# Mutating a nanobody against a putative zinc ribbon protein

The target is a bacterial putative zinc ribbon domain-containing protein.

Target sequence: MGTKFCQSCGMPMIASEQFGKNENGSINEDYCSYCFQNGNFTQDYTMEEMIEHCAQFTDEFNKGNNTNYTKKEAIEEMKKFFPLLKRWQQQV

Starting nanobody, numbered sequentially along the chain: QWQLVESGGGLVQAGGSLRLSCTASGFTISSGLSGWYRQTAGNEREWVAFIDIFGKIYYADSVKGRFTISRDNAKNTVYLQMNSLKPEDTAVYYCATYRWPIFGRSEEYAYWGQGTPVTVSS

The predicted pose of the binder on its target:
Amino acid sequence: MGTKFCQSCGMPMIASEQFGKNENGSINEDYCSYCFQNGNFTQDYTMEEMIEHCAQFTDEFNKGNNTNYTKKEAIEEMKKFFPLLKRWQQQV
Amino acid sequence: QWQLVESGGGLVQAGGSLRLSCTASGFTISSGLSGWYRQTAGNEREWVAFIDIFGKIYYADSVKGRFTISRDNAKNTVYLQMNSLKPEDTAVYYCATYRWPIFGRSEEYAYWGQGTPVTVSS
């Protein structure tokens, strides 16, 4: 199995501390520590609120990929991707 | 082309120090999860230290307190300062970067350097 991705925000997870923790302290392999702690999501975001939060990093993405997305364009791309993540598949 | 080039490896006595460098070309090192793995002969690569896009730093337990990862965005470079080196730190060290895939199609998701050997003698 390759690199895991947070099923809430898409972040790649390598280091054990990047993974969220279940209530019993075990690693949750679906979610990152930014999104999931002590068996619970850290924010009660809707999918749209999470997309807007992640869009703050559009400039960093553009630098790394030699791209030129506006924040609006990045949001449109995330609207195609986020519905595929487990957290958001139960919200319409 | 998108490349990662490592440098700074070599032979050093136990207790000594080395500084590894990893310079990216064709992309910006800060846009992904970037850092270092190492591999000894006959074993799987093990992660050593990583910096995420938010700047949070992660160390493997075996190197905490001895190794320091840092990133210089102006030079497009990530560094691994290795202090108090032990013979068990002998390995080929690989720089790696993982893209955050939410901004488009992912034909190439992870980038790796070719590795830089580090030997720590007793």

Every structure and every effect on binding described here is computed, not measured.

## Step 1: S30G+Y59V+W100R

Might S30G+Y59V+W100R make this nanobody a weaker binder?

Prediction: Yes, far weaker. In the binder's CDR3 loop, W100 hydrogen bonds to the backbone of target C9 and G10 and rests against G10, M11, P12 and C54. Binder S30 and Y59 make little or no contact. The variant cannot be placed confidently. Burying a charge at 100 is a plausible cause, though that mutation is not isolated.

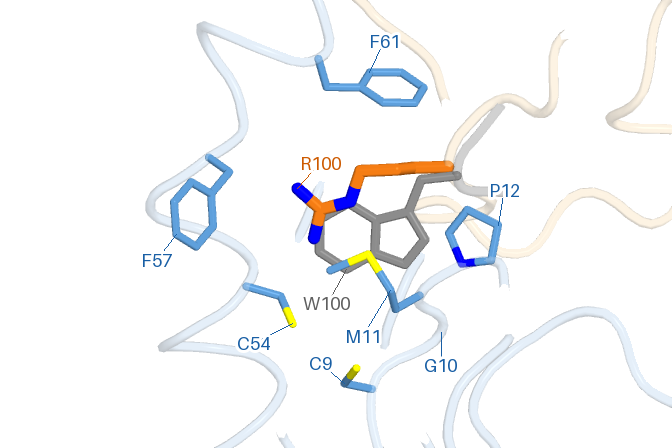
W100R near target C9 to P12, C54, F57 and F61, with the old side chain gray, the new one orange and target residues blue. Only one of the repeated predictions is pictured each time, with dashes for its possible hydrogen bonds; the text counts only contacts that most of the models share.

## Step 2: R99K+P101S+G104S

In what direction, if any, would R99K+P101S+G104S move binding?

Prediction: It stays about where it is. Serine gives up P101's packing against target F5 and F81, while binder K99 settles against target N65 and binder F103 reaches target E77. Position 104 remains marginal. Gains and losses may cancel, and the starting design remains the incumbent, the best so far.

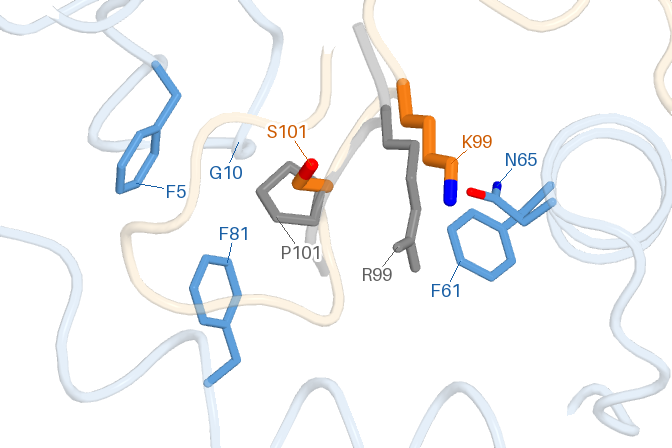
P101S and R99K with target F5, G10, F61, N65 and F81.

## Step 3: T28I+F54G+G104R

Does T28I+F54G+G104R improve, impair or maintain binding?

Prediction: It likely impairs it. Binder T28 shares a backbone hydrogen bond with target G64, and binder F54 covers target M11, Y34 and F57. No reliable arrangement emerges for the variant. Removing the aromatic ring at 54 is the natural suspect, but the three mutations come together.

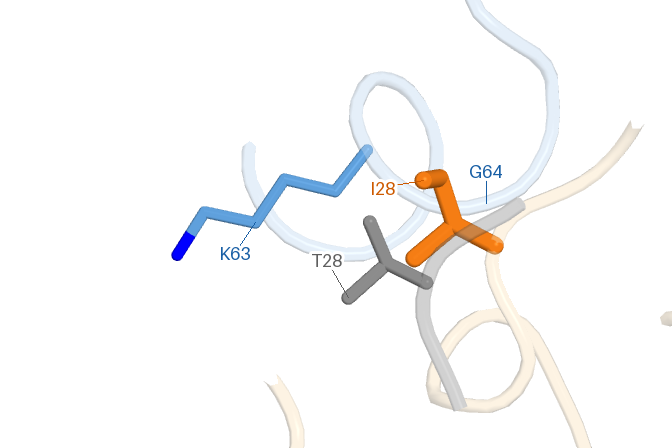
T28I beside target K63 and G64.

## Step 4: Y98H

Is Y98H an upgrade?

Prediction: Yes, an upgrade. Binder Y98, in CDR3, lies against target T3, P12 and I14. Histidine keeps the packing with P12 and I14 and forms a hydrogen bond to T3. A smaller ring with polar nitrogens seems to suit this meeting of polar and nonpolar surface. Y98H is carried forward.

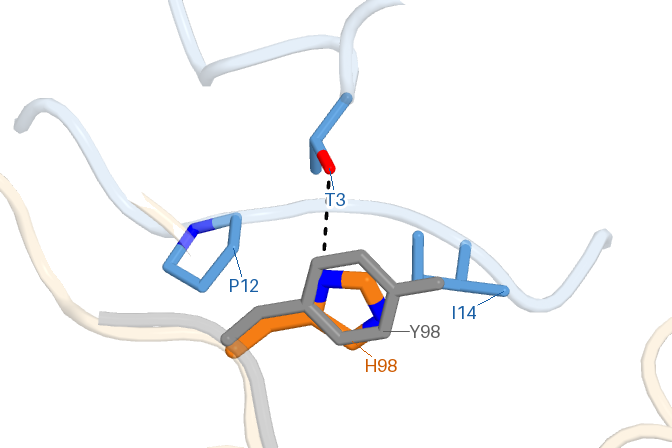
Y98H with target T3, P12 and I14.

## Step 5: R99K+W100V+P101V

Would R99K+W100V+P101V hurt the binder's grip?

Prediction: No, it would improve it. V100 trades tryptophan's broad contacts for a fit against target G10 and F61. V101 still meets target F5 and F81 and gains a backbone hydrogen bond with G10, plausibly because valine has the amide hydrogen that proline lacks. Binder I102 also reaches target F61, while binder K99 stays peripheral. All three mutations enter the incumbent and share the credit.

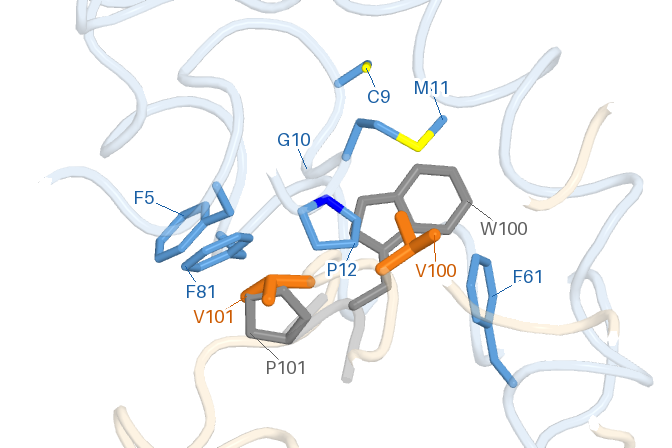
W100V and P101V with target F5, C9 to P12, F61 and F81.

## Step 6: I102L+F103Y

Can you tell whether I102L+F103Y makes a weaker binder?

Prediction: Yes, a much weaker one. Binder I102 nestles among target F61, M78 and F82. Leucine, branched farther from the backbone, meets target C54 and F61 instead. Y103 keeps most of phenylalanine's neighbours, but binder V100 loses target G10. The contacts suggest a shape mismatch at 102.

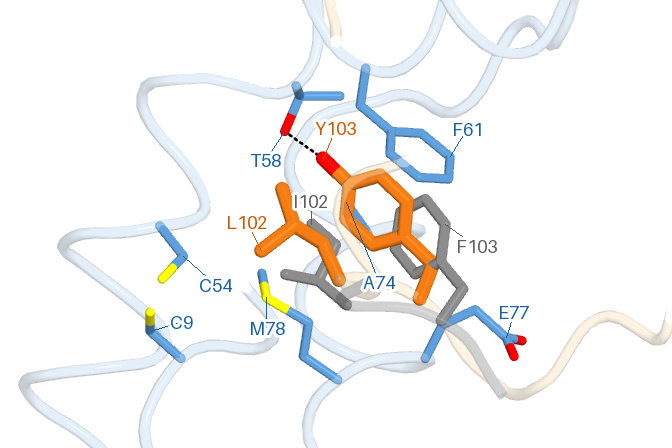
I102L and F103Y with target C54, F61, A74, E77 and M78.

## Step 7: I53M+K56I

Which way, if any, would I53M+K56I move binding?

Prediction: Sharply downward. In CDR2, I53 leans on target M11, and binder K56 grazes target Y34. The mutations lengthen the first side chain and remove the charge from the second. The modelled complex is too uncertain to show which matters.

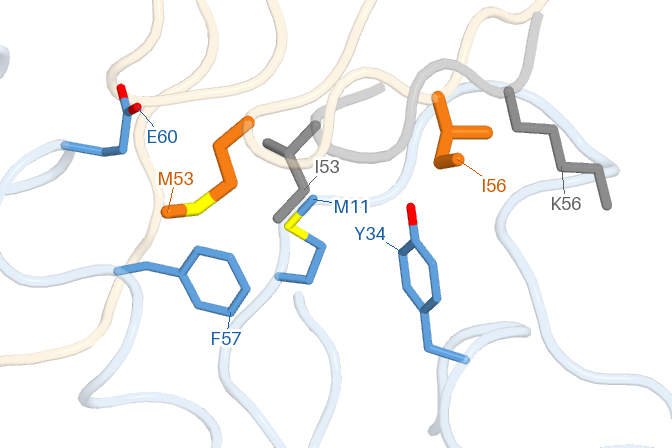
I53M and K56I with target M11, Y34, F57 and E60.

## Step 8: G26V

Would you expect G26V to improve, impair or maintain binding?

Prediction: It likely impairs it. This CDR1 position only brushes the target, at K63 before and N66 after. Yet binder V100 loses target G10, and binder I102 loses target F82. A branched residue replacing flexible glycine may disturb how the nanobody sits.

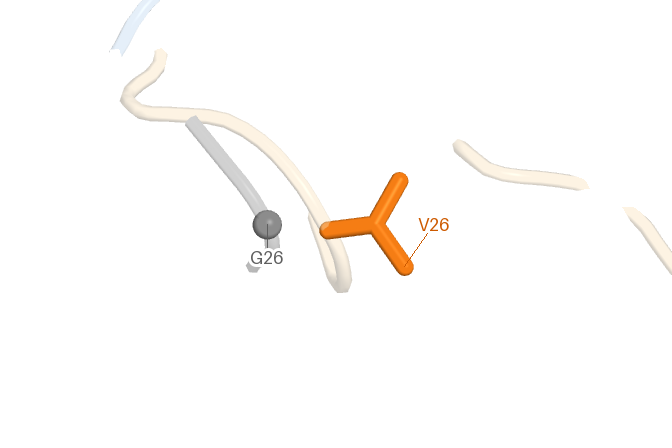
G26V, with no target residue close enough to be drawn.

## Step 9: G26S+I102L+F103Y

Is G26S+I102L+F103Y an upgrade?

Prediction: No, a large downgrade. L102 again exchanges target M78 and F82 for C54, and binder V100 again leaves target G10. Binder Y103 retains all of phenylalanine's partners and S26 hardly reaches the target, so suspicion falls on leucine.

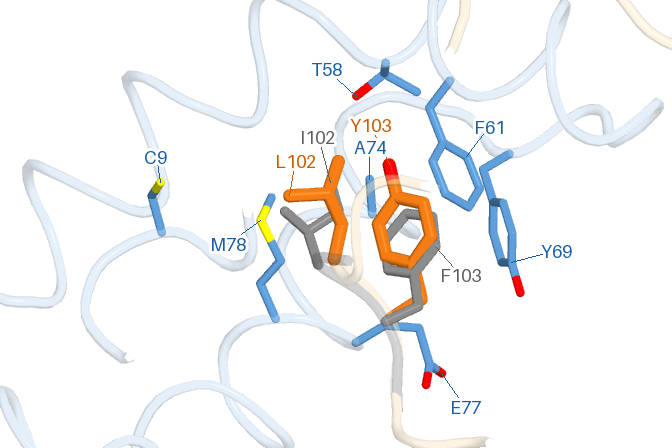
I102L and F103Y with target F61, Y69, A74, E77 and M78.

## Step 10: F54I+Y58H+Y111N

Would F54I+Y58H+Y111N loosen the binder's hold?

Prediction: Yes, greatly. Three aromatic binder residues change: F54 against target M11 and Y34, Y58 against target A15, E17 and Q18, and Y111, hydrogen bonded to the backbone of target G64. Smaller replacements probably cover less surface, but without a dependable pose the loss cannot be apportioned.

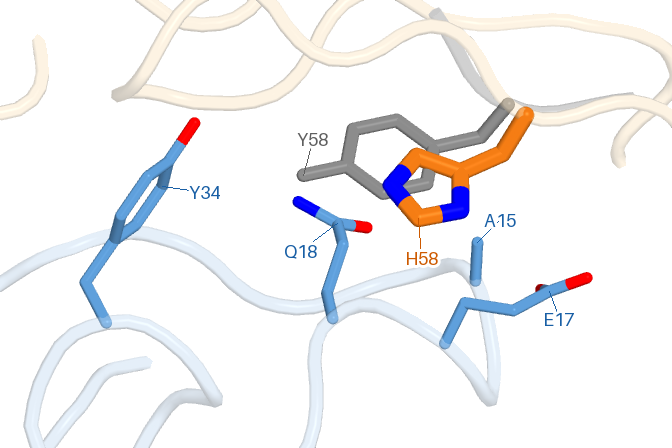
Y58H, laid onto the earlier design's pose, with target A15, E17, Q18 and Y34.

## Step 11: I102P+R105H

Might I102P+R105H make a weaker binder?

Prediction: Yes, far weaker. Proline still contacts target F61 and M78 but misses F82, and binder V100 loses target G10. Binder H105 merely skims target F81. Proline's short, rigid ring may underfill the hydrophobic site or distort the loop.

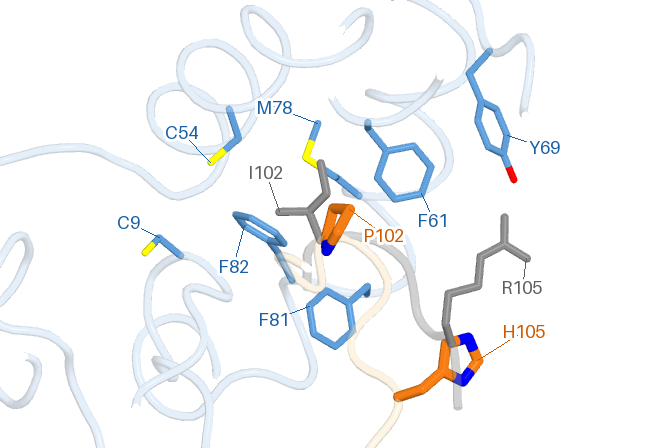
I102P and R105H with target F61, M78, F81 and F82.

## Step 12: Y58T+V100A

In what direction, if any, would Y58T+V100A shift binding?

Prediction: Steeply downward. T58 loses target Q18, and binder A100 touches target M11 instead of G10 and F61. Binder F54 and I102 lose target M11 and F82, respectively. New hydrogen bonds from binder K56 to target E17 and S33 apparently cannot repay the lost packing.

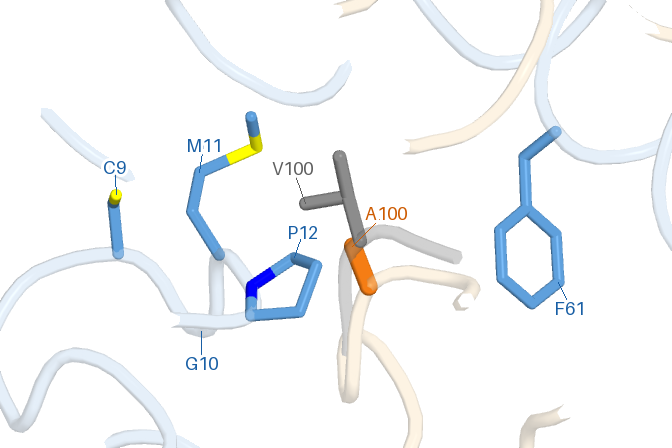
V100A with target C9 to P12 and F61.

## Step 13: G26D+L33V

Does G26D+L33V improve, impair or maintain binding?

Prediction: It likely impairs it severely. In CDR1, L33 spans target P12, I14 and Q18, and the shorter valine misses Q18. Binder D26 finds no steady partner. CDR3 loses the same packing with target G10 and F82 as under G26V, so either mutation could be responsible.

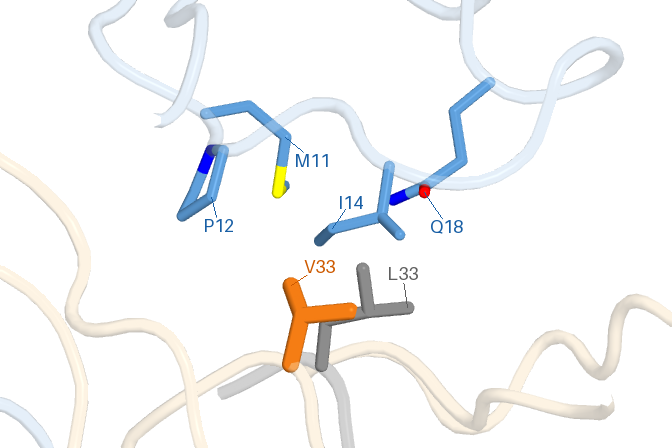
L33V with target M11, P12, I14 and Q18.

## Step 14: G26S+F103Y+A110S

Is G26S+F103Y+A110S an upgrade?

Prediction: Yes, and it becomes the incumbent. Y103 lies against target Y69, A74, E77 and M78, letting go of F61. Binder S26 grazes target N66, and binder S110 has no steady contact. These contacts do not explain the gain. Still, step 9 shares G26S+F103Y, which strengthens the case against I102L there.

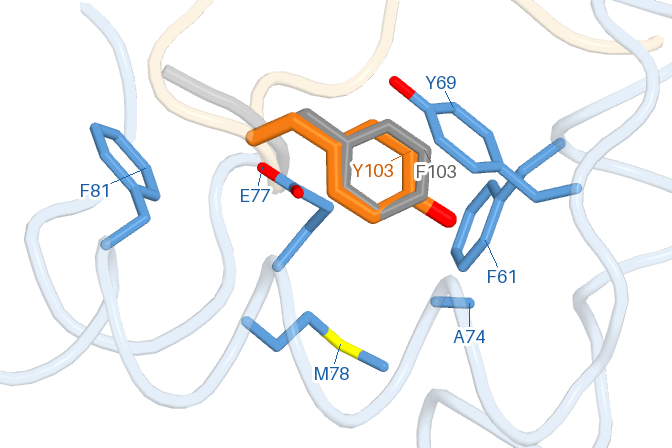
F103Y with target F61, Y69, A74, E77, M78 and F81.

## Step 15: Y58L+H98F+Y111H

Would Y58L+H98F+Y111H hurt the binder's grip?

Prediction: Yes, badly. In the incumbent, H98 rests on target P12 and I14, Y58 covers target A15, E17 and Q18, and Y111 makes only glancing contacts. The variant has no trustworthy placement. Phenylalanine removes the polar ring favored in step 4, although the other mutations may contribute.

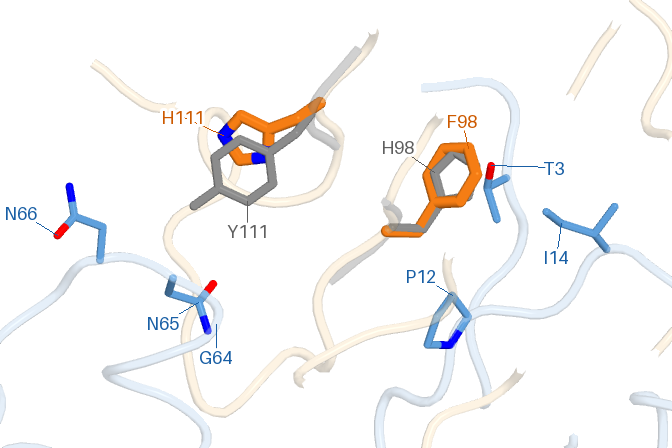
H98F and Y111H, laid onto the earlier design's pose, with target T3, P12, I14 and G64 to N66.

## Step 16: S31T+G104R

Can you tell whether S31T+G104R makes a weaker binder?

Prediction: Not weaker; stronger, in fact. Two fleeting contacts become firm. T31, with its extra methyl group, presses against target E60 and G64, while binder R104 lays its long side chain against target F81. Binder K99 loses target N65, but the added packing seems to outweigh that. Both mutations are kept.

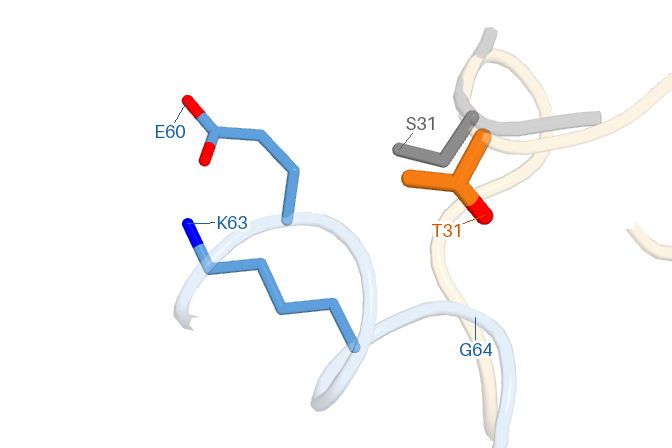
S31T with target E60, K63 and G64.

## Step 17: V100D

Which way, if any, would V100D move binding?

Prediction: Far downward. V100 sits among target G10, M11 and F61, whereas aspartate meets P12 and the pose shifts. Binder I53 loses target M11, and binder Y103 loses target A74 and E77. Aspartate is close to valine in size, so the likely cost is placing a charge in nonpolar surroundings.

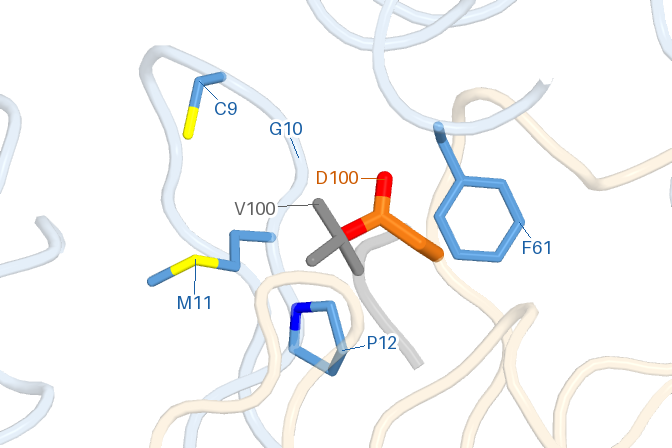
V100D with target C9 to P12 and F61.

## Step 18: T28I+Y58A+Y111S

Would you expect T28I+Y58A+Y111S to improve, impair or maintain binding?

Prediction: It likely maintains it, and the incumbent stays. I28 leaves target K63, A58 keeps only target E17, and S111 drops the hydrogen bond to target G64. New hydrogen bonds may compensate, from binder K56 to target S33 and from binder K99 to the backbone of target G64.

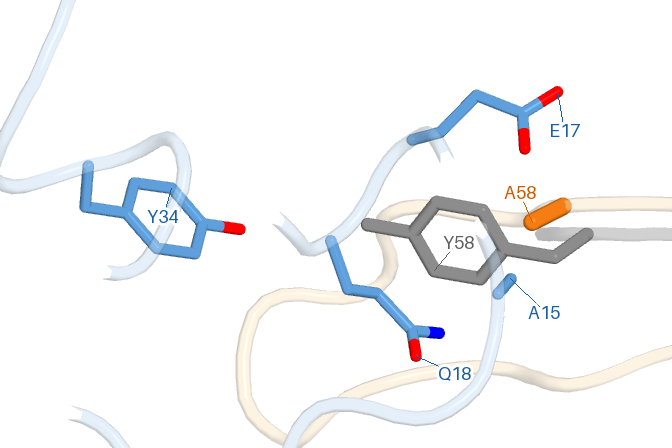
Y58A with target A15, E17, Q18 and Y34.

## What this target wants

The best design carries G26S+S31T+Y98H+R99K+W100V+P101V+F103Y+G104R+A110S. It is predicted to bind far better than the start, with a confidently modelled interface.

Final sequence: QWQLVESGGGLVQAGGSLRLSCTASSFTISTGLSGWYRQTAGNEREWVAFIDIFGKIYYADSVKGRFTISRDNAKNTVYLQMNSLKPEDTAVYYCATHKVVIYRRSEEYSYWGQGTPVTVSS

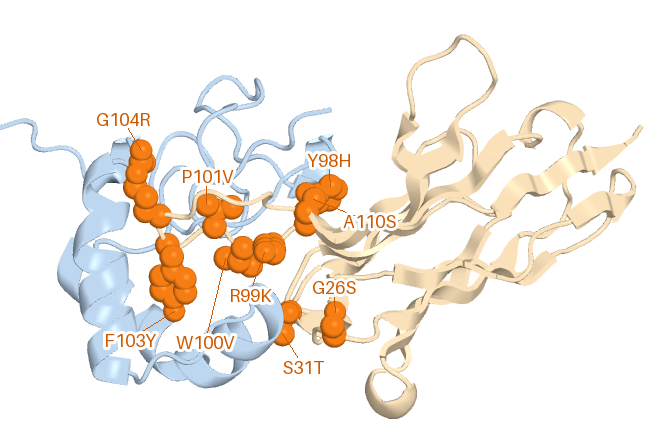
The whole final complex, with the target pale blue, the binder pale orange and side chains that differ from the start as orange spheres.

The predictions favor a closely fitted CDR3. That means histidine at 98 beside target T3, valine at 100 against target G10, M11 and F61, and valine at 101 bonding through its backbone to target G10. They also favor isoleucine at 102 among target F61, M78 and F82, and an aromatic ring at 103 against target Y69, A74 and M78.

Around this core, the favored design keeps hydrophobic L33, W47, F50, I53 and F54 over the target's M11 to A15 stretch, along with binder D52's hydrogen bond to target Y34. Binder T31 and R104 together add packing at the edges. The tyrosines at 58 and 111 appear replaceable in at least one combination.

The predictions argue against charge at 100 and valine at 26, and, less directly, against leucine or proline at 102 and smaller residues at 33 or 54. Once V100 is present, every clearly losing variant that can be placed gives up that position's packing against target G10, making it a contact worth preserving.